The target was DNA replication protein gp18 from Enterobacteriaceae.

Target sequence: MRNLTPRQKGTNPRARQTNPRSTVPAFDRERFKETWNCKAKRLGMPTIRSITTSTENGIKRLWSSYLKQCKELGKEPRDIDSILNGYIEHGYQPTQWALGGNPEGKVYGIDTALTQKKIDEILGAGS

Starting nanobody (numbered sequentially, not by an antibody scheme): QVQLQESGGGLVQAGGSLRLSCAASGRTSSIAQMGWFRQAPGKEREFVAAVIWIVGLTYNADSVKGRFTISRDNAKNTVSLQMNSLKPEDTAVYYCAARLASEGSDPTTPYWGQGTQVTVSS

Here is the predicted structure of the unmutated complex.
């Protein structure tokens, strides 16, 4: 829903000032799950069976952050599969704390890897 | 559904060594990590060392690096902690922990042993 100061022809309330949910290009969802699960098994992190809403939102954050970096640096974006799988395979390095080196022994999974804080750290280190 | 049994604790003089052992039983086929934590009186429990089961990768807390070594016996579902150059500040109850393979985005927590006392006298 949006607010308009003056009413326009055709009316409706709509839309032109809505929440900017960007769409992510289609990507190979099974390859992404395999990339995470291979790393998760190696490091003892939780695997995933499906890409949940929270993980989907994390993927959107990563892609949006990458596009912003490309624009700021004047670079053409690479394909989304390379970016998503490269981020998991080569970018994300779980901390000792995230791997259970905390007082409760909790091990954290994919949604921690896809937080905005972690994305900014990893993409910023590469710029 | 995993039971952990620690052994090897005791009293030792500063500079000495101890070797702790932890055997896992029950539903052990899906163990993803095993390791050791410790808690001294009046302090928060702290991580000591762990092994990631499938690849054998180990990691240690900074406070014990160079002094403690964790090792595994995959055939026996057992981890050991070799503790060398012990200091009075290593005095604590040492707990074995085992974490099973899991699925999902929620954090996972370990099963805990009952603990074994290590006391290092000055």
């Amino acid at each position: 829903m949006r607010n308009l100061t003056p009413r326009q022809k055709g009316t409706n309330p709509r839309a032109r000032q809505t929440n900017p949910r960007s769409t992510v290009p289609a990507f190979d969802r099974e390859r992404f799950k395999e990339t995470w699960n291979c790393k998760a098994k190696r490091l003892g992190m939780p695997t995933i069976r499906s890409i949940t809403t929270s993980t989907e939102n994390g993927i959107k954050r990563l892609w949006s952050s990458y596009l912003k970096q490309c624009k700021e640096l004047g670079k053409e974006p690479r394909d989304i599969d390379s970016i998503l799988n490269g981020y998991i395979e080569h970018g994300y390095q779980p901390t000792q704390w995230a791997l259970g080196g905390n007082p409760e022994g909790k091990v954290y999974g994919i949604d921690t890897a896809l937080t905005q804080k972690k994305i900014d750290e990893i993409l910023g280190a590469g710029s | 559904q995993v039971q952990l049994q620690e052994s090897g604790g005791g009293l030792v003089q500063a500079g000495g060594s101890l070797r702790l052992s932890c055997a896992a039983s029950g539903r052990t086929s899906s163990i993803a990590q095993m390791g050791w934590f410790r808690q001294a009186p009046g302090k928060e429990r702290e991580f000591v060392a762990a092994v990631i089961w499938i690849v054998g990768l180990t990691y240690n807390a900074d406070s014990v690096k160079g002094r403690f070594t964790i090792s595994r016996d995959n055939a026996k579902n057992t981890v050991s902690l070799q503790m060398n150059s012990l200091k009075p500040e290593d005095t604590a109850v040492y707990y074995c922990a085992a974490r099973l393979a899991s699925e999902g985005s929620d954090p996972t927590t370990p099963y805990w042993g009952q603990g074994t006392q290590v006391t290092v006298s000055s």

All structures and effects on binding were computed, not measured, and reflect how a structure prediction model judged each interface.

## Variant 1

Ile52→His + Thr108→Phe made the nanobody far less likely to bind, by the model. In the starting design, CDR2 Ile52 packed against target Leu43, and CDR3 Thr108 formed a backbone-to-backbone hydrogen bond with target Val107. The variant could not be placed reliably, so the loss could not be traced to either new ring.

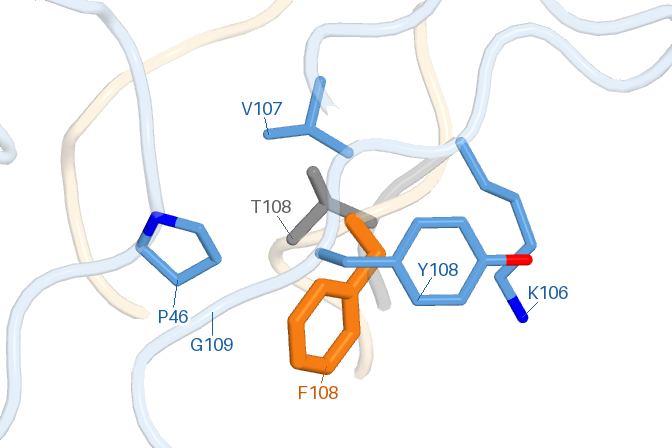
Thr108→Phe near target Pro46 and Val107, with the old side chain in gray, the new one in orange and target residues in blue. In every panel, a dashed line is a polar contact in that particular model; a bond that most other predictions lack is treated as absent in the text.

## Variant 2

The model rated Gly104→Ser + Pro110→Trp, both in CDR3, less likely to bind than the starting design. Gly104 had shared a backbone hydrogen bond with target Thr47, which serine only grazed. Trp110 kept proline's packing on target Gly105 and added a hydrogen bond to its backbone, but contacts with target Pro103, Gln96 and Asp111 were lost elsewhere. Glycine permits backbone angles unfavorable to other residues, so replacing it may have reshaped the loop.

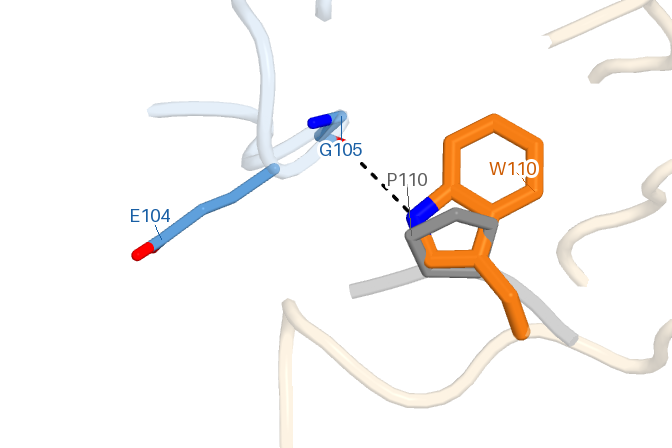
Pro110→Trp beside target Glu104 and Gly105.

## Variant 3

With Thr108→Val + Thr109→Lys in CDR3, binding was predicted to be more likely, and this variant became the running best. Valine, which has a methyl in place of threonine's hydroxyl, retained the backbone bond to target Val107 and added packing against nonpolar target Pro46. Lys109 lay against target Lys106, as threonine had.

Binder Arg99 gained a hydrogen bond to the backbone of target Gly100. Binder Asp106 gained one to that of target Gly109 and also packed on Pro46, while binder Ser105 left target Asp111. The loop appeared better seated, although neither substitution could be credited alone.

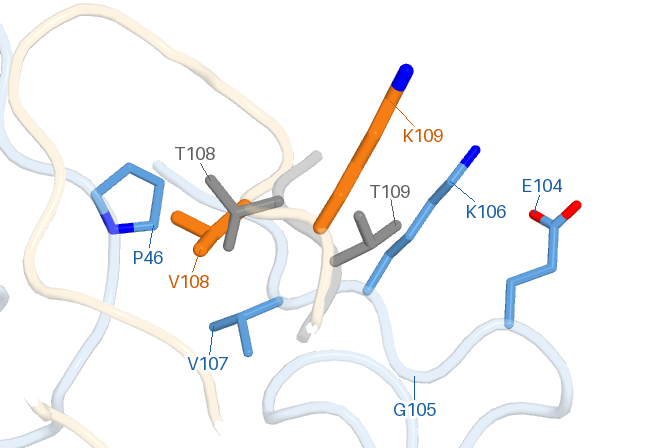
Thr108→Val + Thr109→Lys with target Pro46, Lys106 and Val107.

## Variant 4

Pro107→Asp + Pro110→Leu was far less likely to bind than the running best, according to the model. Binder Pro107 had rested on target Lys106 and Tyr108, and binder Pro110 on target Glu104 and Gly105. No dependable pose emerged. Proline restricts the backbone as well as offering a nonpolar ring, so removing both may have cost CDR3 rigidity and packing together.

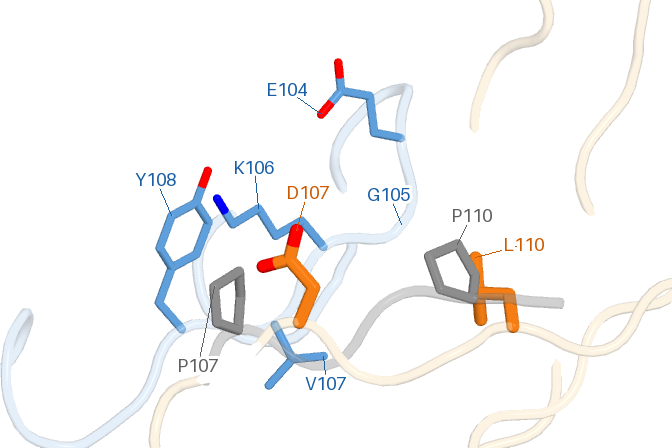
Pro107→Asp + Pro110→Leu along target Glu104 to Tyr108.

## Variant 5

Ile52→Val + Asp106→Thr lowered the modelled likelihood of binding. Valine still packed against target Leu43. Asp106 had contacted target Pro46 and Gly109 and hydrogen-bonded to the backbone of Gly109 and Ile110, whereas threonine merely brushed Pro46. Binder Tyr59 also lost its contacts with target Gln96 and Leu99, and binder Arg99 its bond to target Gly100.

Carboxylates accept hydrogen bonds well from backbone NH groups, which plausibly outweighed Asp106's closeness to the similarly charged target Asp111.

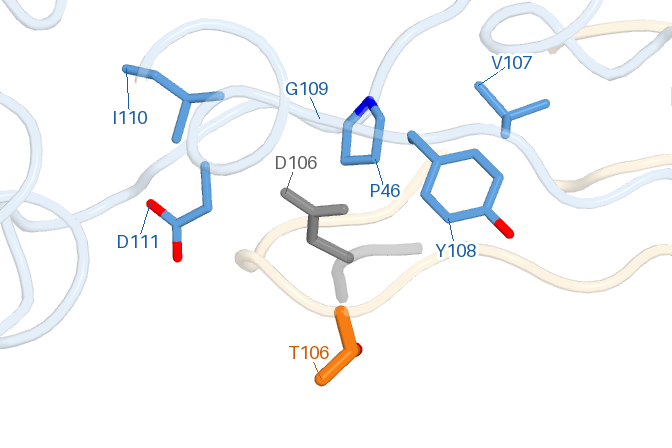
Asp106→Thr near target Pro46, Gly109, Ile110 and Asp111.

## Variant 6

For Ile52→Glu + Asp106→Phe, the model judged binding far less likely. It found no reliable arrangement of the complex, leaving only chemistry to suggest why. Glutamate introduced a charge where isoleucine had met nonpolar target Leu43, and the phenylalanine side chain could not reproduce aspartate's hydrogen bonds to target Gly109 and Ile110.

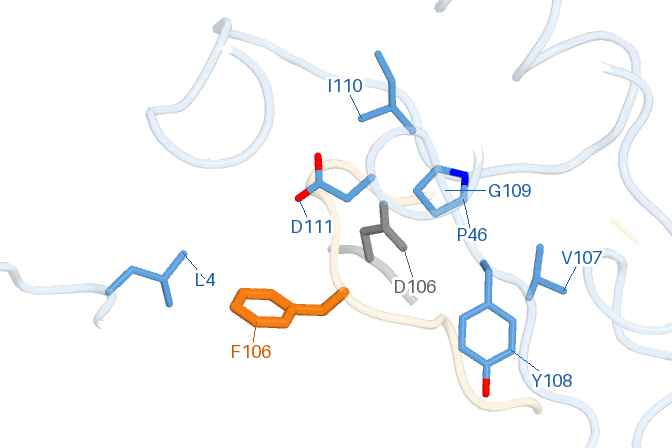
Asp106→Phe near target Gly109, Ile110 and Asp111.

## Variant 7

Ala32→Gln + Ser102→Glu came out less likely to bind in the model. In CDR1, Ala32 had grazed target Gly44, and glutamine added only faint contact with target Lys41 and Met45. In CDR3, Ser102 had packed on target Pro46 and hydrogen-bonded to Thr47 through its backbone, but glutamate held no stable contact. Packing of binder Asp106 on Pro46 and of binder Pro110 on target Glu104 also disappeared. The longer side chain at 102 may have kept the loop from lying close.

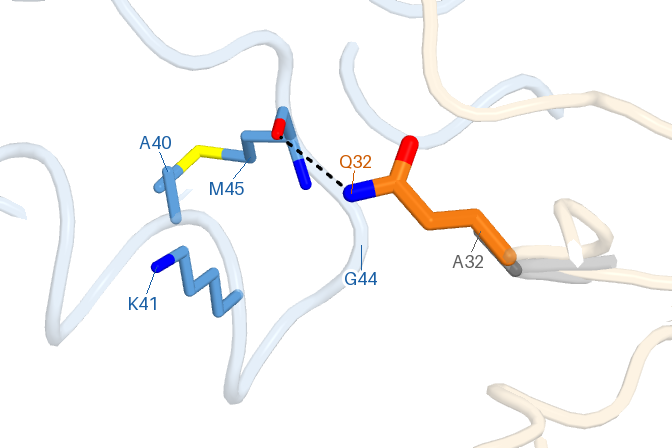
Ala32→Gln near target Lys41, Gly44 and Met45.

## Variant 8

Binding was computed to be far less likely with Pro107→Asp + Val108→Ser. Aspartate kept none of proline's packing on target Lys106 and Tyr108. Serine made only glancing contacts, without valine's packing on target Pro46 or its backbone bond to Val107. Binder Arg99 and Asp106 lost the contacts gained in variant 3, suggesting that two polar replacements had loosened this stretch of CDR3.

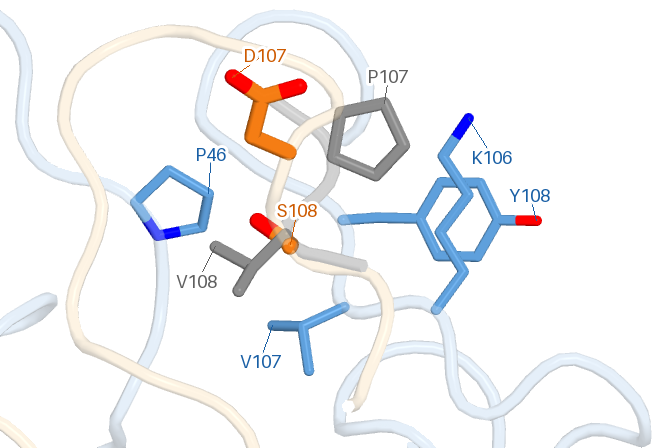
Pro107→Asp + Val108→Ser with target Pro46, Lys106, Val107 and Tyr108.

## Variant 9

Tyr59→Ala + Ser102→Arg left the nanobody far less likely to bind, by the model. CDR2 Tyr59 had packed on target Gln96 and hydrogen-bonded to the backbone of Leu99, both helical residues. Alanine, probably too short to fill that space, scarcely reached Gln96. Arg102 only skimmed target Pro46 and Thr47, losing serine's hydrogen bonds. Binder Gln33 traded its bond to target Leu99 for one to Gly44, and binder Asp106 came off Pro46.

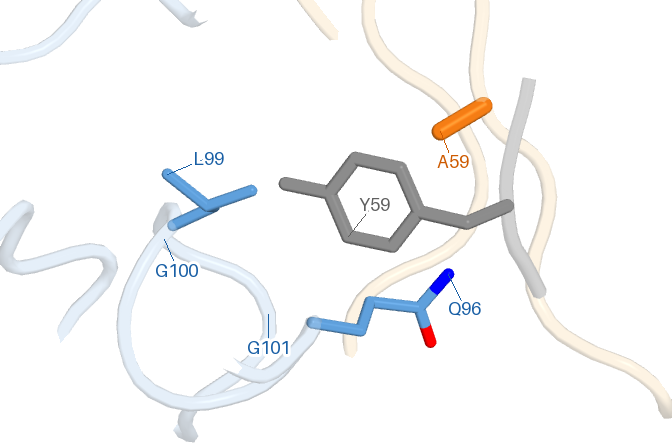
Tyr59→Ala beside target Gln96 and Leu99.

## Variant 10

The model found Arg99→Thr + Val108→Ala, both in CDR3, more likely to bind, and it became the new running best. Threonine preserved packing on target Val107 but gave up arginine's hydrogen bonds to the backbone of target Gly100 and Gly105. Alanine kept the backbone bond to Val107 without packing on target Pro46.

Binder Gln33 gained a hydrogen bond to the backbone of target Gly44, while binder Ser102 lost its backbone-to-backbone bond with target Thr47, and binder Asp106 and Pro110 each lost some packing. These contacts, mostly losses, did not explain the improvement.

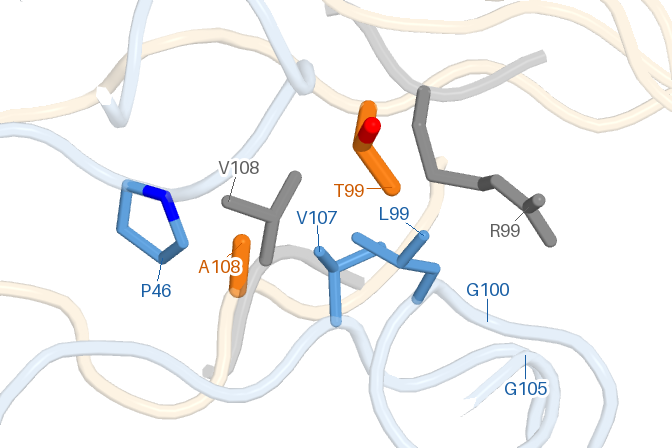
Arg99→Thr + Val108→Ala with target Pro46, Gly100, Gly105 and Val107.

## Variant 11

Ile54→Val + Val55→Thr was about as likely to bind as the running best, by the model, and was not carried forward. These CDR2 residues had packed against helical target Lys41 and Arg42, respectively. Val54 made no lasting contact and Thr55 only grazed Arg42, while binder Tyr59 gained packing on target Leu99. The original contacts at 54 and 55 therefore seemed to contribute little.

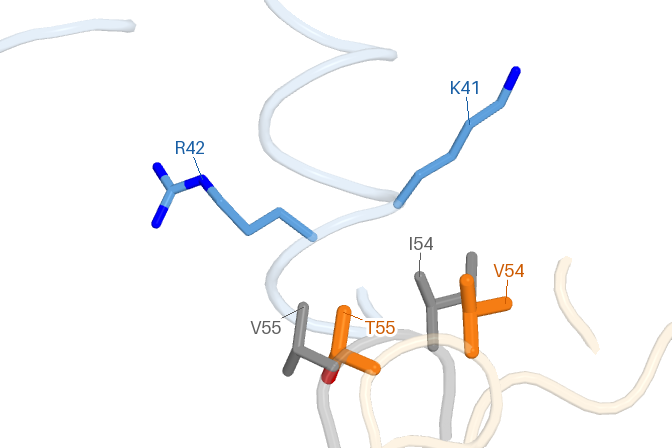
Ile54→Val + Val55→Thr beside target Lys41 and Arg42.

## Variant 12

The predicted likelihood of binding fell sharply with Ala32→Leu + Ala108→Phe. Leucine packed on target Gly44, as alanine did in the running best. Phe108 reached target Pro46, but the backbone bond to Val107 was gone. Binder Asp106 also lost its bond to target Ile110, and binder Lys109 its packing on target Lys106. The bulky ring may have wedged the two backbones apart.

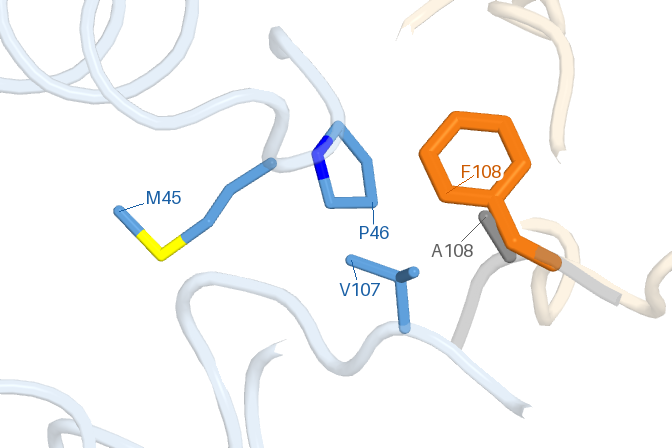
Ala108→Phe with target Met45, Pro46 and Val107.

## Variant 13

Ile52→Tyr + Pro107→Trp was far less likely to bind in the model's assessment. Large aromatics replaced the side chains that had packed on target Leu43 and on target Lys106 and Tyr108, respectively. Crowding at either site was plausible, but the pose was too uncertain to show it.

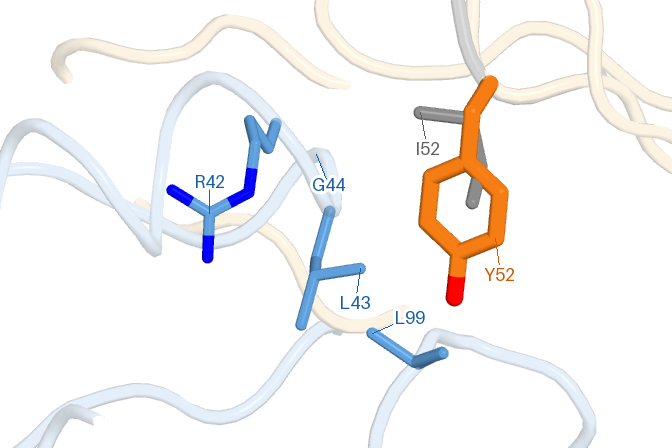
Ile52→Tyr near target Leu43 and Leu99, with the variant laid onto the earlier design's pose.

## Variant 14

Tyr59→Ile + Ser105→Ala left the predicted likelihood of binding essentially unchanged, and the running best was retained. Isoleucine lost tyrosine's hydrogen bond to target Leu99 but packed against both Gln96 and Leu99. Alongside variant 9, this suggested that bulk mattered more at position 59 than the hydroxyl did. Ala105, like serine, only brushed target Pro46. Binder Asp106 regained packing on Pro46 but lost a bond to the backbone of target Asp111, and binder Gln33 lost its bond to target Gly44.

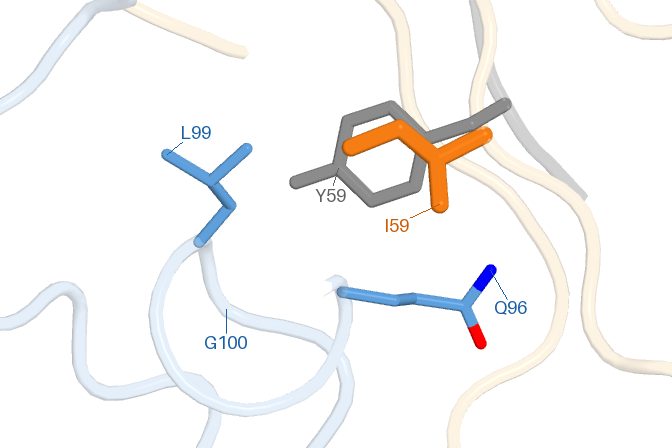
Tyr59→Ile beside target Gln96 and Leu99.

## Variant 15

By the model, Ser105→Asp + Asp106→Glu made binding far less likely. Asp106 had hydrogen-bonded to the backbone of target Gly109, Ile110 and Asp111, whereas glutamate, one methylene longer, found no stable partner. Asp105 formed a salt bridge with target Lys117, but in a shifted pose that lost the contacts of binder Gln33, Val55 and Tyr59 with target Gly44, Arg42 and Gln96. Charge alone seemed insufficient at 106, although the added acid at 105 may also have displaced the loop.

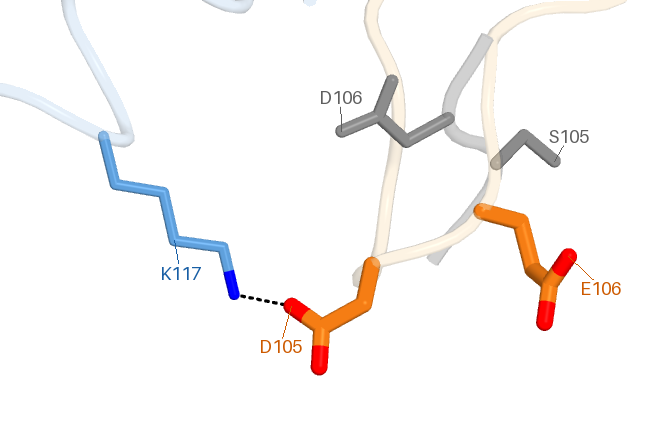
Ser105→Asp + Asp106→Glu with target Lys117, with the old binder laid onto the new pose.

## Variant 16

Ala32→Ser + Ala108→Gly was modelled as far less likely to bind. Ser32 left target Gly44 and only grazed Gly124, and Gly108 lost the backbone bond to target Val107. Binder Gln33, Arg45 and Val55 also lost contacts with target Gly44, Pro103 and Arg42. Glycine may have made CDR3 too flexible to hold its pairing, though the serine's share was unresolved.

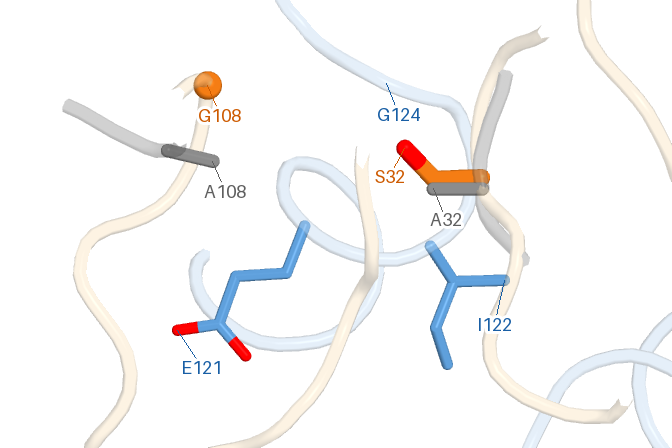
Ala32→Ser + Ala108→Gly with target Glu121, Ile122 and Gly124, with the old binder laid onto the new pose.

## Final design and target preferences

Variant 10 was the overall best, differing from the starting nanobody by Arg99→Thr + Thr108→Ala + Thr109→Lys. The model rated it far more likely to bind than the starting design and predicted its interface with confidence.

Final sequence: QVQLQESGGGLVQAGGSLRLSCAASGRTSSIAQMGWFRQAPGKEREFVAAVIWIVGLTYNADSVKGRFTISRDNAKNTVSLQMNSLKPEDTAVYYCAATLASEGSDPAKPYWGQGTQVTVSS

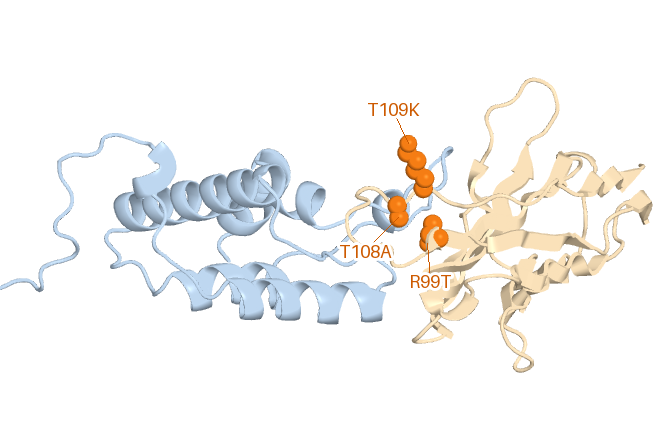
The final complex, with the target in pale blue, the binder in pale orange and side chains that differ from the start as orange spheres.

Because substitutions came in pairs, preferences at single positions remained inferences. The predictions favored a CDR3 lying closely along the target backbone from Gly105 to Asp111. This called for aspartate at binder position 106 to hydrogen-bond with the backbone of target residues 109 to 111, and prolines at 107 and 110 for shape and packing. Position 108 suited a small nonpolar residue, alanine or valine, that preserved backbone pairing with target Val107. Threonine at 99 and lysine at 109 accompanied the gains.

Around this core, the predictions favored isoleucine at binder position 52 against target Leu43, a sizeable tyrosine or isoleucine at 59 against target Gln96 and Leu99, and small residues at 32, 102 and 104 (alanine, serine and glycine). Binder Gln33 bonded to target Gly44 and Leu99, binder Glu103 formed a salt bridge with target Arg49, and the framework covered target Gln96 and the Gly101 to Gly105 loop, but none of these binder positions was varied. Positions 54, 55 and 105 tolerated conservative changes.

The predictions argued against large aromatics at 52, 107 or 108, polar replacements at 52, serine or glycine at 108, long charged residues at 102, alanine at 59, and replacing Asp106 or either proline. New side-chain contacts did not make up for lost backbone hydrogen bonds at 106 or 108.